# Designing a nanobody against a Paracoccus anti-sigma factor antagonist

The target is an anti-sigma factor antagonist from Paracoccus, possibly a single domain of it.

Target sequence: MQLTLLLQPDGLTIRVDEKRLDAAIATAFKDRVRGLIARGGPHVTLDLGGVEFMDSSGLGAVIAIYKAMPPGRQLTLTGLTPNVERVFQLTRMHTVLTIRKTGDAPEPPGDPDPGQKRPEE

Starting nanobody, numbered sequentially along the chain: QVQLQESGGGLVQAGGSLRLSCAASGRTSSIHQMGWFRQAPGKEREFVATVFPRLNIIVYADFVKGRFTLSRDNAKNMVYLQMNSLKPEDTAVYYCGANDWRSDDINVNAIDYWGQGTQVTVSS

Predicted complex (target, then binder):
């Protein structure tokens, strides 16, 4: 399971270099990304643009990463492919997770949304 | 001990491409990371891109912005840097660097072994 990191002055982008985010890699993906988040600064972006398929194990891993975010840190998802975007929409995880399309401005940290809950630290 | 040798530098016009190669020899099984750094005249040496082969992690500096691609050939202990869309500000000596410690730091101070460098000059 391969990851590519882009180091940024105020954050870290973690790109998932796997076409499938499923039960075969979900635990390894979760554990590795959680270790990287501690070093990521205030803005951590998870780039799923190469991921063409995601099952419930893959979704569960993303949710676990979101819940593991330290206080004052923001997790943003970007580059979602159509099939993956549909998984987030059907499960209503787009109301919980911060998701940015390519080219959009980053959302402000800590913005309260009545229909969205943040992980507690 | 690990020895590193770079090749592939040269003079190219802006917008052009170069491919750098780094060959590792010696105790190559101990390498934890292997990658590229650069130093422009009057500036400090800075990180460009590296790979942690055992972790299967590739890391790029922000300024790369997809213009450079790092790849490897583990059987030959080679790391390559494909440099596209070159700009005059990419002019520098490019160094291959490696460490054999289990440190995940990518900064210059974490590097144990250096090549002698290869000059890249991008003319406008």
């Amino acid at each position: 399971m391969q990851l590519t990191l882009l180091l940024q002055p105020d954050g870290l982008t973690i790109r998932v270099d796997e076409k499938r985010l499923d039960a075969a890699i979900a635990t390894a993906f979760k554990d590795r990304v959680r270790g990287l988040i501690a070093r990521g600064g205030p803005h951590v972006t998870l780039d799923l643009g190469g991921v063409e398929f995601m099952d419930s194990s893959g979704l569960g891993a993303v949710i676990a990463i979101y819940k593991a975010m330290p206080p004052g840190r923001q997790l943003t998802l970007t580059g979602l492919t159509p099939n993956v975007e549909r998984v987030f929409q059907l499960t209503r995880m787009h109301t919980v997770l911060t998701i940015r399309k390519t080219g959009d401005a980053p959302e402000p940290p800590g913005d309260p949304d009545p229909g969205q809950k943040r992980p507690e630290e | 001990q690990v020895q590193l040798q770079e090749s592939g530098g040269g003079l190219v016009q802006a917008g052009g491409s170069l491919r750098l190669s780094c060959a590792a020899s010696g105790r190559t099984s101990s390498i934890h990371q292997m990658g590229w750094f650069r130093q422009a005249p009057g500036k400090e040496r800075e990180f460009v891109a590296t790979v942690f082969p055992r972790l299967n992690i590739i890391v790029y500096a922000d300024f790369v912005k997809g213009r450079f691609t790092l790849s490897r050939d583990n059987a030959k202990n080679m790391v390559y840097l494909q440099m596209n869309s070159l700009k005059p500000e990419d002019t520098a000596v490019y160094y291959c660097g490696a460490n054999d410690w289990r440190s995940d730091d990518i900064n210059v101070n974490a590097i144990d072994y250096w090549g002698q460098g290869t000059q890249v000059t991008v003319s406008s």

All structures and binding effects described here are computed and would need confirming by experiment.

## Step 1: I58Q

What happens when Ile58, in the binder's CDR2, becomes glutamine? The substitution is predicted to diminish binding, so the starting design remains the running best.

Both residues form backbone-to-backbone hydrogen bonds with target Leu3 and Leu5, the pairing typical of neighbouring β-strands. Those bonds survive, although the binder shifts on the target. A flexible, polar side chain may support this strand less well than isoleucine does.

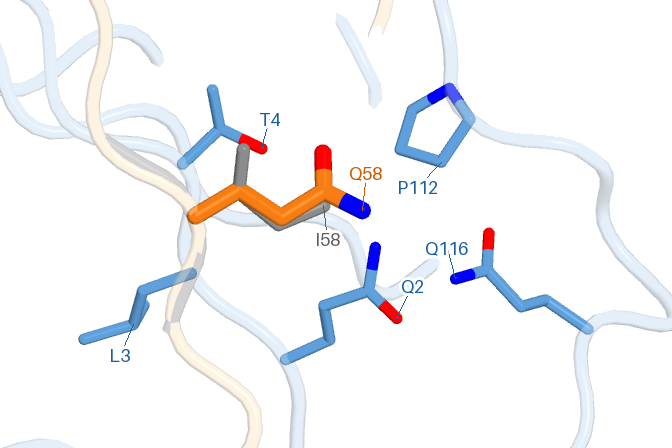
I58Q near target Gln2, Leu3 and Thr4, with the old binder laid onto the new pose, the old side chain in gray, the new one in orange and target residues in blue. Here and below, any dashes link polar atoms that lie close in one sampled model; the description keeps to bonds found in a majority of the models.

## Step 2: L55W

How does tryptophan fare in place of CDR2's Leu55? It brings a large predicted loss and is dropped.

Leu55 hydrogen-bonds through its backbone to Arg32, on a target helix. With tryptophan, the binder can no longer be placed reliably. The bulky double ring may disturb the loop, but there are no new contacts to test that idea against.

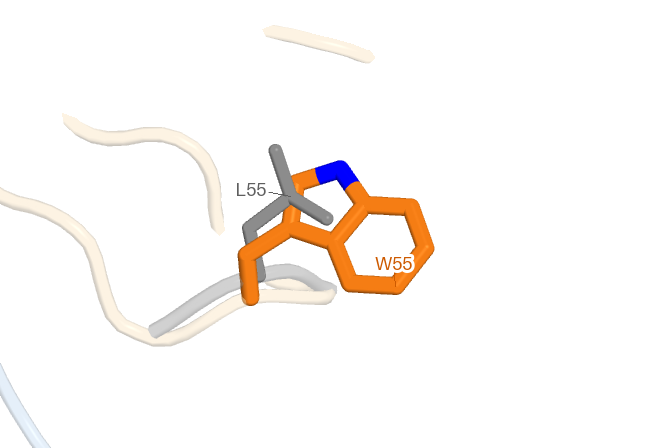
L55W laid onto the earlier design's pose, with no target residue close enough to be drawn.

## Step 3: I58T

What about threonine at binder position 58? It comes out behind in the prediction, and Ile58 stays.

The backbone bonds to target Leu3 and Leu5 persist, so the contacts do not explain the loss. Threonine shares isoleucine's strand-friendly β-branching but is smaller and polar. Together with glutamine, it suggests that hydrophobic character matters here.

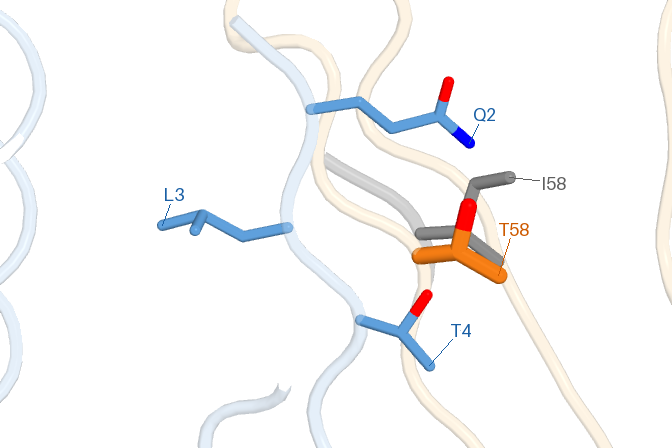
I58T beside target Gln2, Leu3 and Thr4.

## Step 4: L55Y

What does tyrosine do at binder position 55? It is predicted to be tolerated, with no real gain, so the running best is unchanged.

Tyr55 keeps leucine's hydrogen bond to target Arg32, which uses the binder's backbone and needs no particular side chain. Aromatic character alone therefore seems unlikely to explain tryptophan's result.

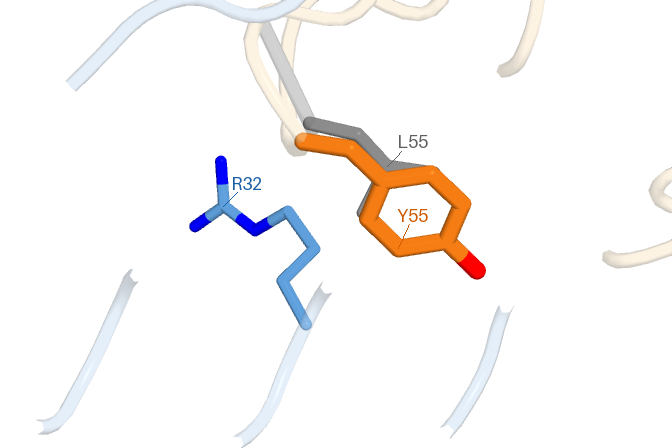
L55Y with target Arg32.

## Step 5: N56M+D100T

What follows from pairing methionine at CDR2 position 56 with threonine at CDR3 position 100? The pair is predicted to boost binding and becomes the running best.

Asn56 lies against target Gln2 and pairs its backbone with Leu3. Met56 does both and also reaches target Met1, a plausible partner for a long, nonpolar side chain. Neither Asp100 nor Thr100 touches the target consistently. The new contact is a tempting explanation, but the substitutions arrive together, and removing a charge at 100 could also matter.

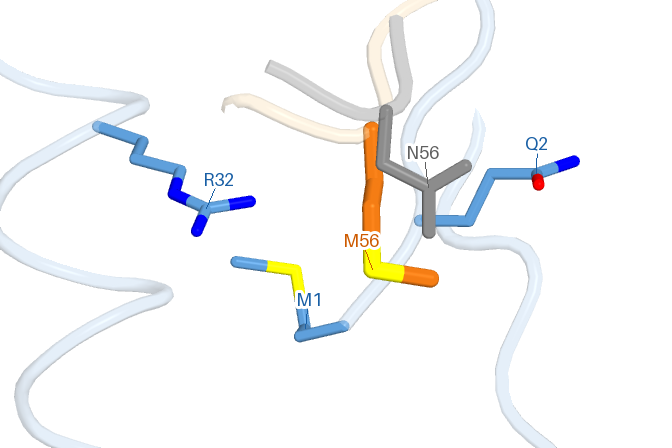
N56M with target Met1, Gln2 and Arg32.

## Step 6: I57V+D104E

Suppose Ile57 in CDR2 is shortened while Asp104 in CDR3 is lengthened: what then? The combination is predicted to be damaging and is set aside.

Val57 rests against target Leu5, as isoleucine does. Asp104 only grazes the target's helical Arg39 in the running best, whereas Glu104 forms a salt bridge with it. An added salt bridge thus does not guarantee a better design. Valine may fill the space less well, or glutamate's flexibility may carry a cost; this step cannot separate the two.

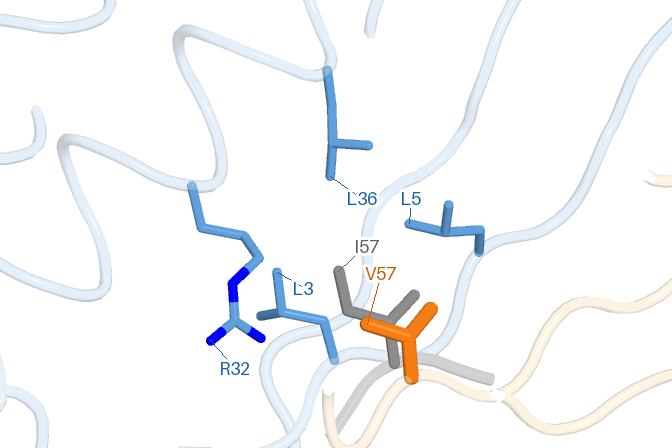
I57V among target Leu3, Leu5, Arg32 and Leu36.

## Step 7: V59D

How does the binder respond to aspartate in place of CDR2's Val59? The predicted loss is large, and valine is retained.

Val59 nestles against target Leu5 and Leu7, while the aspartate variant has no dependable placement on the target. A charge next to two leucines would give up water with little compensation, which probably contributes.

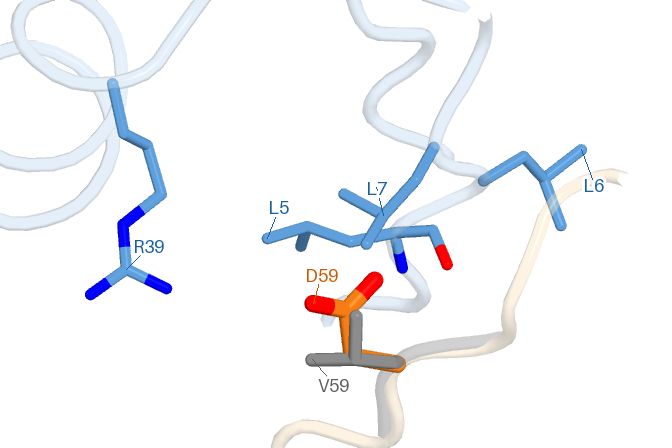
V59D laid onto the earlier design's pose, near target Leu5, Leu6, Leu7 and Arg39.

## Step 8: L55V

Does it matter if binder Leu55 shrinks to valine? The prediction is essentially unchanged, and the running best keeps leucine.

The backbone bond to target Arg32 remains. Elsewhere, binder Met56 loses touch with target Met1 at no evident cost, which cautions against crediting that one contact with the gain in step 5.

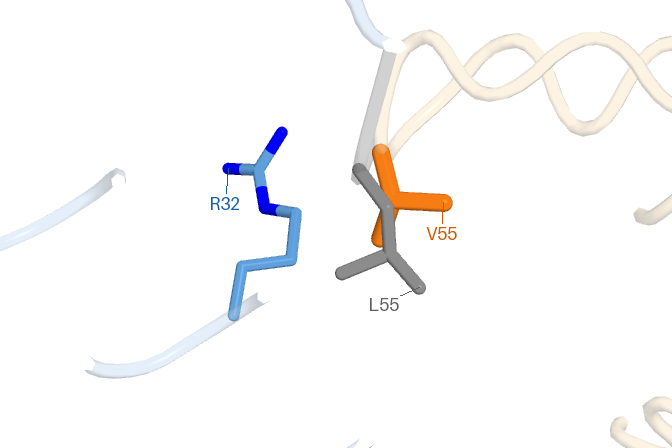
L55V with target Arg32.

## Step 9: M56Q+I58V

What comes of glutamine at binder position 56 together with valine at 58? This variant comes out behind in the prediction, so neither substitution is kept.

Gln56 retains methionine's contact with target Gln2 and its backbone bond to Leu3, but not the contact with Met1. Val58 preserves isoleucine's pairing with Leu3 and Leu5. Both positions give up hydrophobic surface, and either could be responsible.

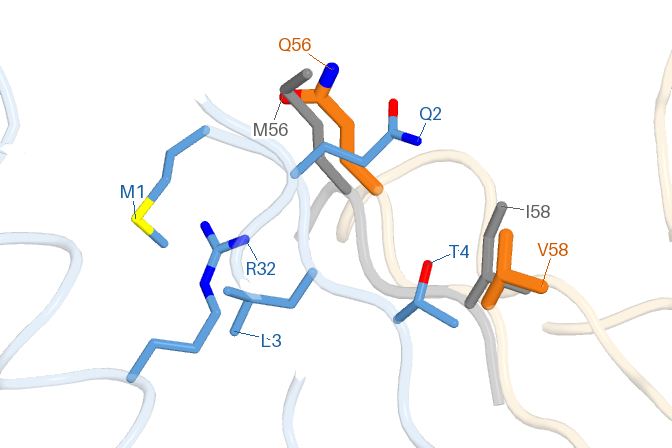
M56Q+I58V near target Met1, Gln2, Leu3, Thr4 and Arg32.

## Step 10: I106V

What is the effect of trimming Ile106, in CDR3, to valine? The substitution is predicted to be advantageous and joins the running best.

Ile106 sits against target Leu7, whereas Val106 only brushes it. Less contact does not in itself explain a gain. The smaller side chain may let the surrounding interface settle more comfortably.

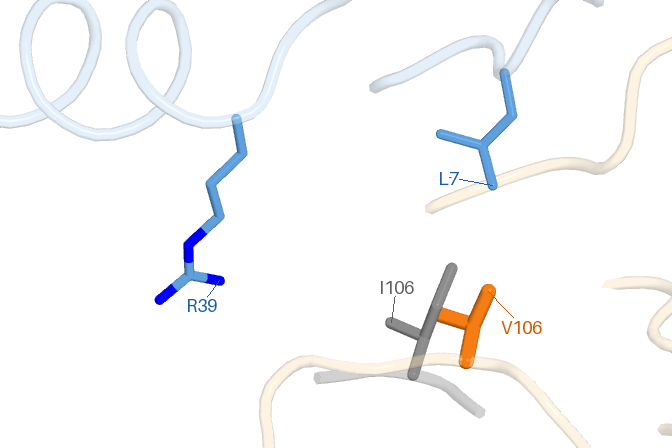
I106V with target Leu7 and Arg39.

## Step 11: I57F+I58S

How do phenylalanine at binder position 57 and serine at 58 perform together? They are predicted to diminish binding sharply and are discarded.

In the running best, Ile57 touches target Leu5 and Arg32, and Ile58 pairs with Leu3 and Leu5. The variant's position on the target is too uncertain to assign contacts. Serine resembles the polar residues already tried at 58, and phenylalanine may crowd its site, so both are suspects.

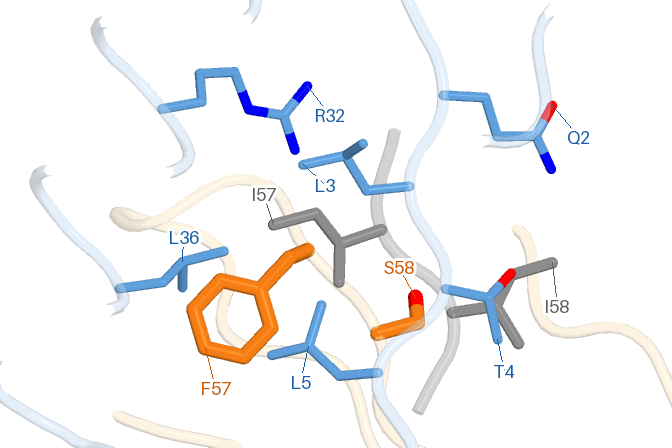
I57F+I58S near target Gln2, Leu3, Thr4, Leu5, Arg32 and Leu36.

## Step 12: I57F+D104G

And if phenylalanine at 57 is combined with glycine at CDR3 position 104? A large predicted loss follows, leaving the running best as it is.

Again no reliable complex emerges. Ile57's contacts with target Leu5 and Arg32 are at stake, and glycine cannot make the salt bridge to Arg39 that Asp104 forms in the current running best. Phe57 is common to this step and the previous one, which points toward the ring, although it is never tested alone.

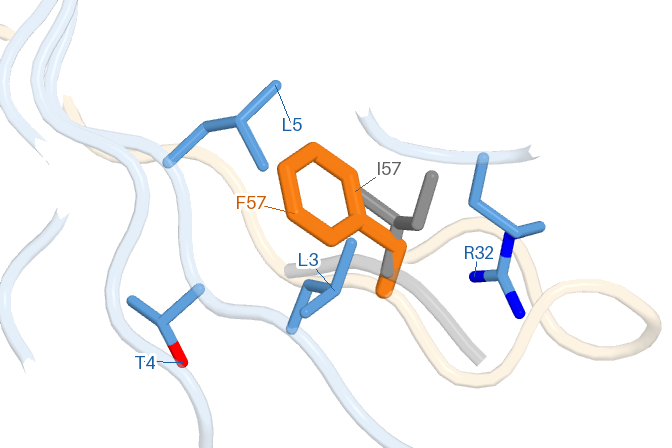
I57F laid onto the earlier design's pose, near target Leu3, Thr4, Leu5 and Arg32.

## Step 13: I57L

What changes when binder Ile57 becomes its isomer, leucine? There is a predicted gain, and Leu57 is carried forward.

Isoleucine contacts target Leu5 and Arg32; leucine contacts Leu3 and Leu5. Next door, binder Met56 gains a backbone hydrogen bond to target Gln2. With size unchanged, shape is the likely cause: branching one carbon farther out seems to suit the two target leucines and may help the adjoining backbone align.

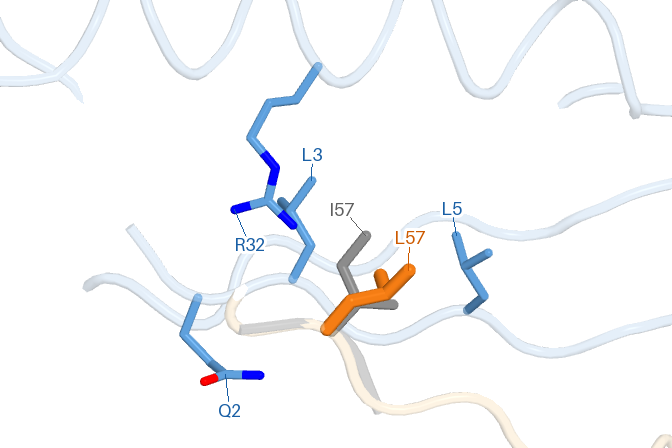
I57L among target Gln2, Leu3, Leu5 and Arg32.

## Step 14: M56S

What if serine replaces binder Met56? This is predicted to be damaging, so methionine stays.

Ser56 keeps the backbone bonds to target Gln2 and Leu3 and still lies against Gln2, but no longer reaches Met1. This single substitution shows that methionine contributes in the prediction, consistent with the asparagine and glutamine variants. Given step 8, its benefit may come from overall nonpolar bulk as much as from touching Met1.

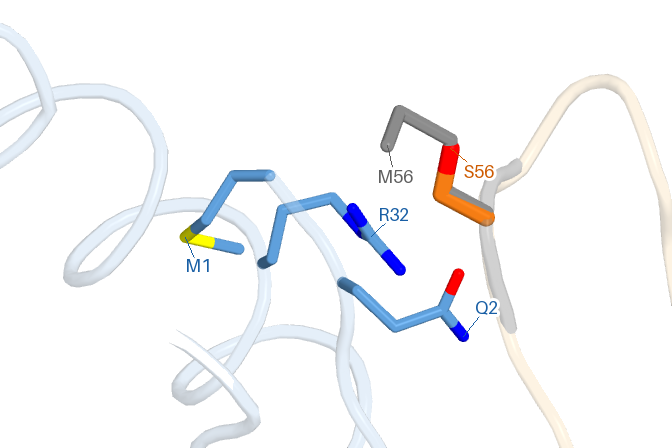
M56S with target Met1, Gln2 and Arg32.

## Step 15: V59F

How does phenylalanine fare at binder position 59? It falls far behind in the prediction, and Val59 remains.

Valine fits against target Leu5 and Leu7, but the phenylalanine variant cannot be positioned with any certainty. Since aspartate also fares badly, the site appears to need a side chain that is both nonpolar and compact.

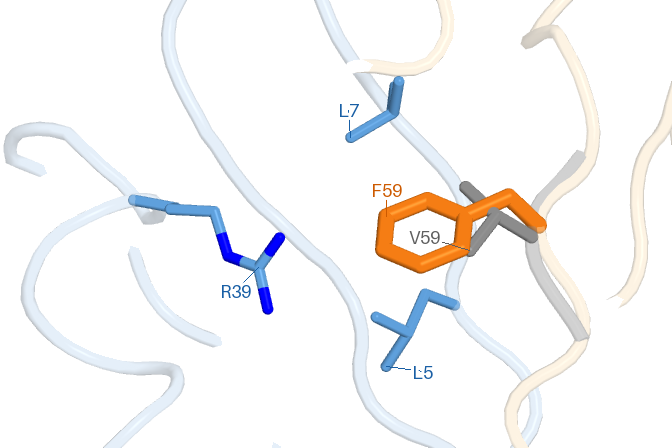
V59F near target Leu5, Leu7 and Arg39.

## The resulting design

The best design overall carries N56M+I57L+D100T+I106V. It comes out far ahead of the start in the prediction, and its interface is modelled with confidence.

Final sequence: QVQLQESGGGLVQAGGSLRLSCAASGRTSSIHQMGWFRQAPGKEREFVATVFPRLMLIVYADFVKGRFTLSRDNAKNMVYLQMNSLKPEDTAVYYCGANTWRSDDVNVNAIDYWGQGTQVTVSS

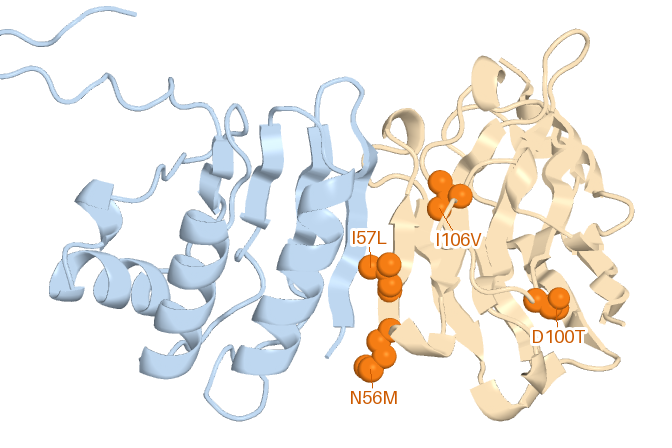
The whole final complex, with the target in pale blue, the binder in pale orange and side chains that differ from the start as orange spheres.

## What this target wants from a binder

The predictions favor a binder that pairs with the target's N-terminal strand. Binder positions 56, 58, 60 and 62 supply backbone hydrogen bonds to target Leu3, Leu5 and Leu7. Among these, framework Tyr60 also lies against target Thr4 and Leu6, and framework Asp62 against Gln8 and Pro9; neither is varied here.

Along this strand, the predictions favor aliphatic shape and nonpolar bulk: methionine at 56 beside target Met1 and Gln2, leucine at 57 against Leu3 and Leu5, isoleucine at 58, and compact valine at 59 against Leu5 and Leu7. Position 55 bonds to target Arg32 through its backbone and accepts leucine, valine or tyrosine. In CDR3, valine is preferred to isoleucine at 106, while the separate effects of positions 100 and 104 remain unresolved.

The predictions argue against tryptophan at 55, serine at 56, polar residues at 58, aspartate or phenylalanine at 59, and probably phenylalanine at 57.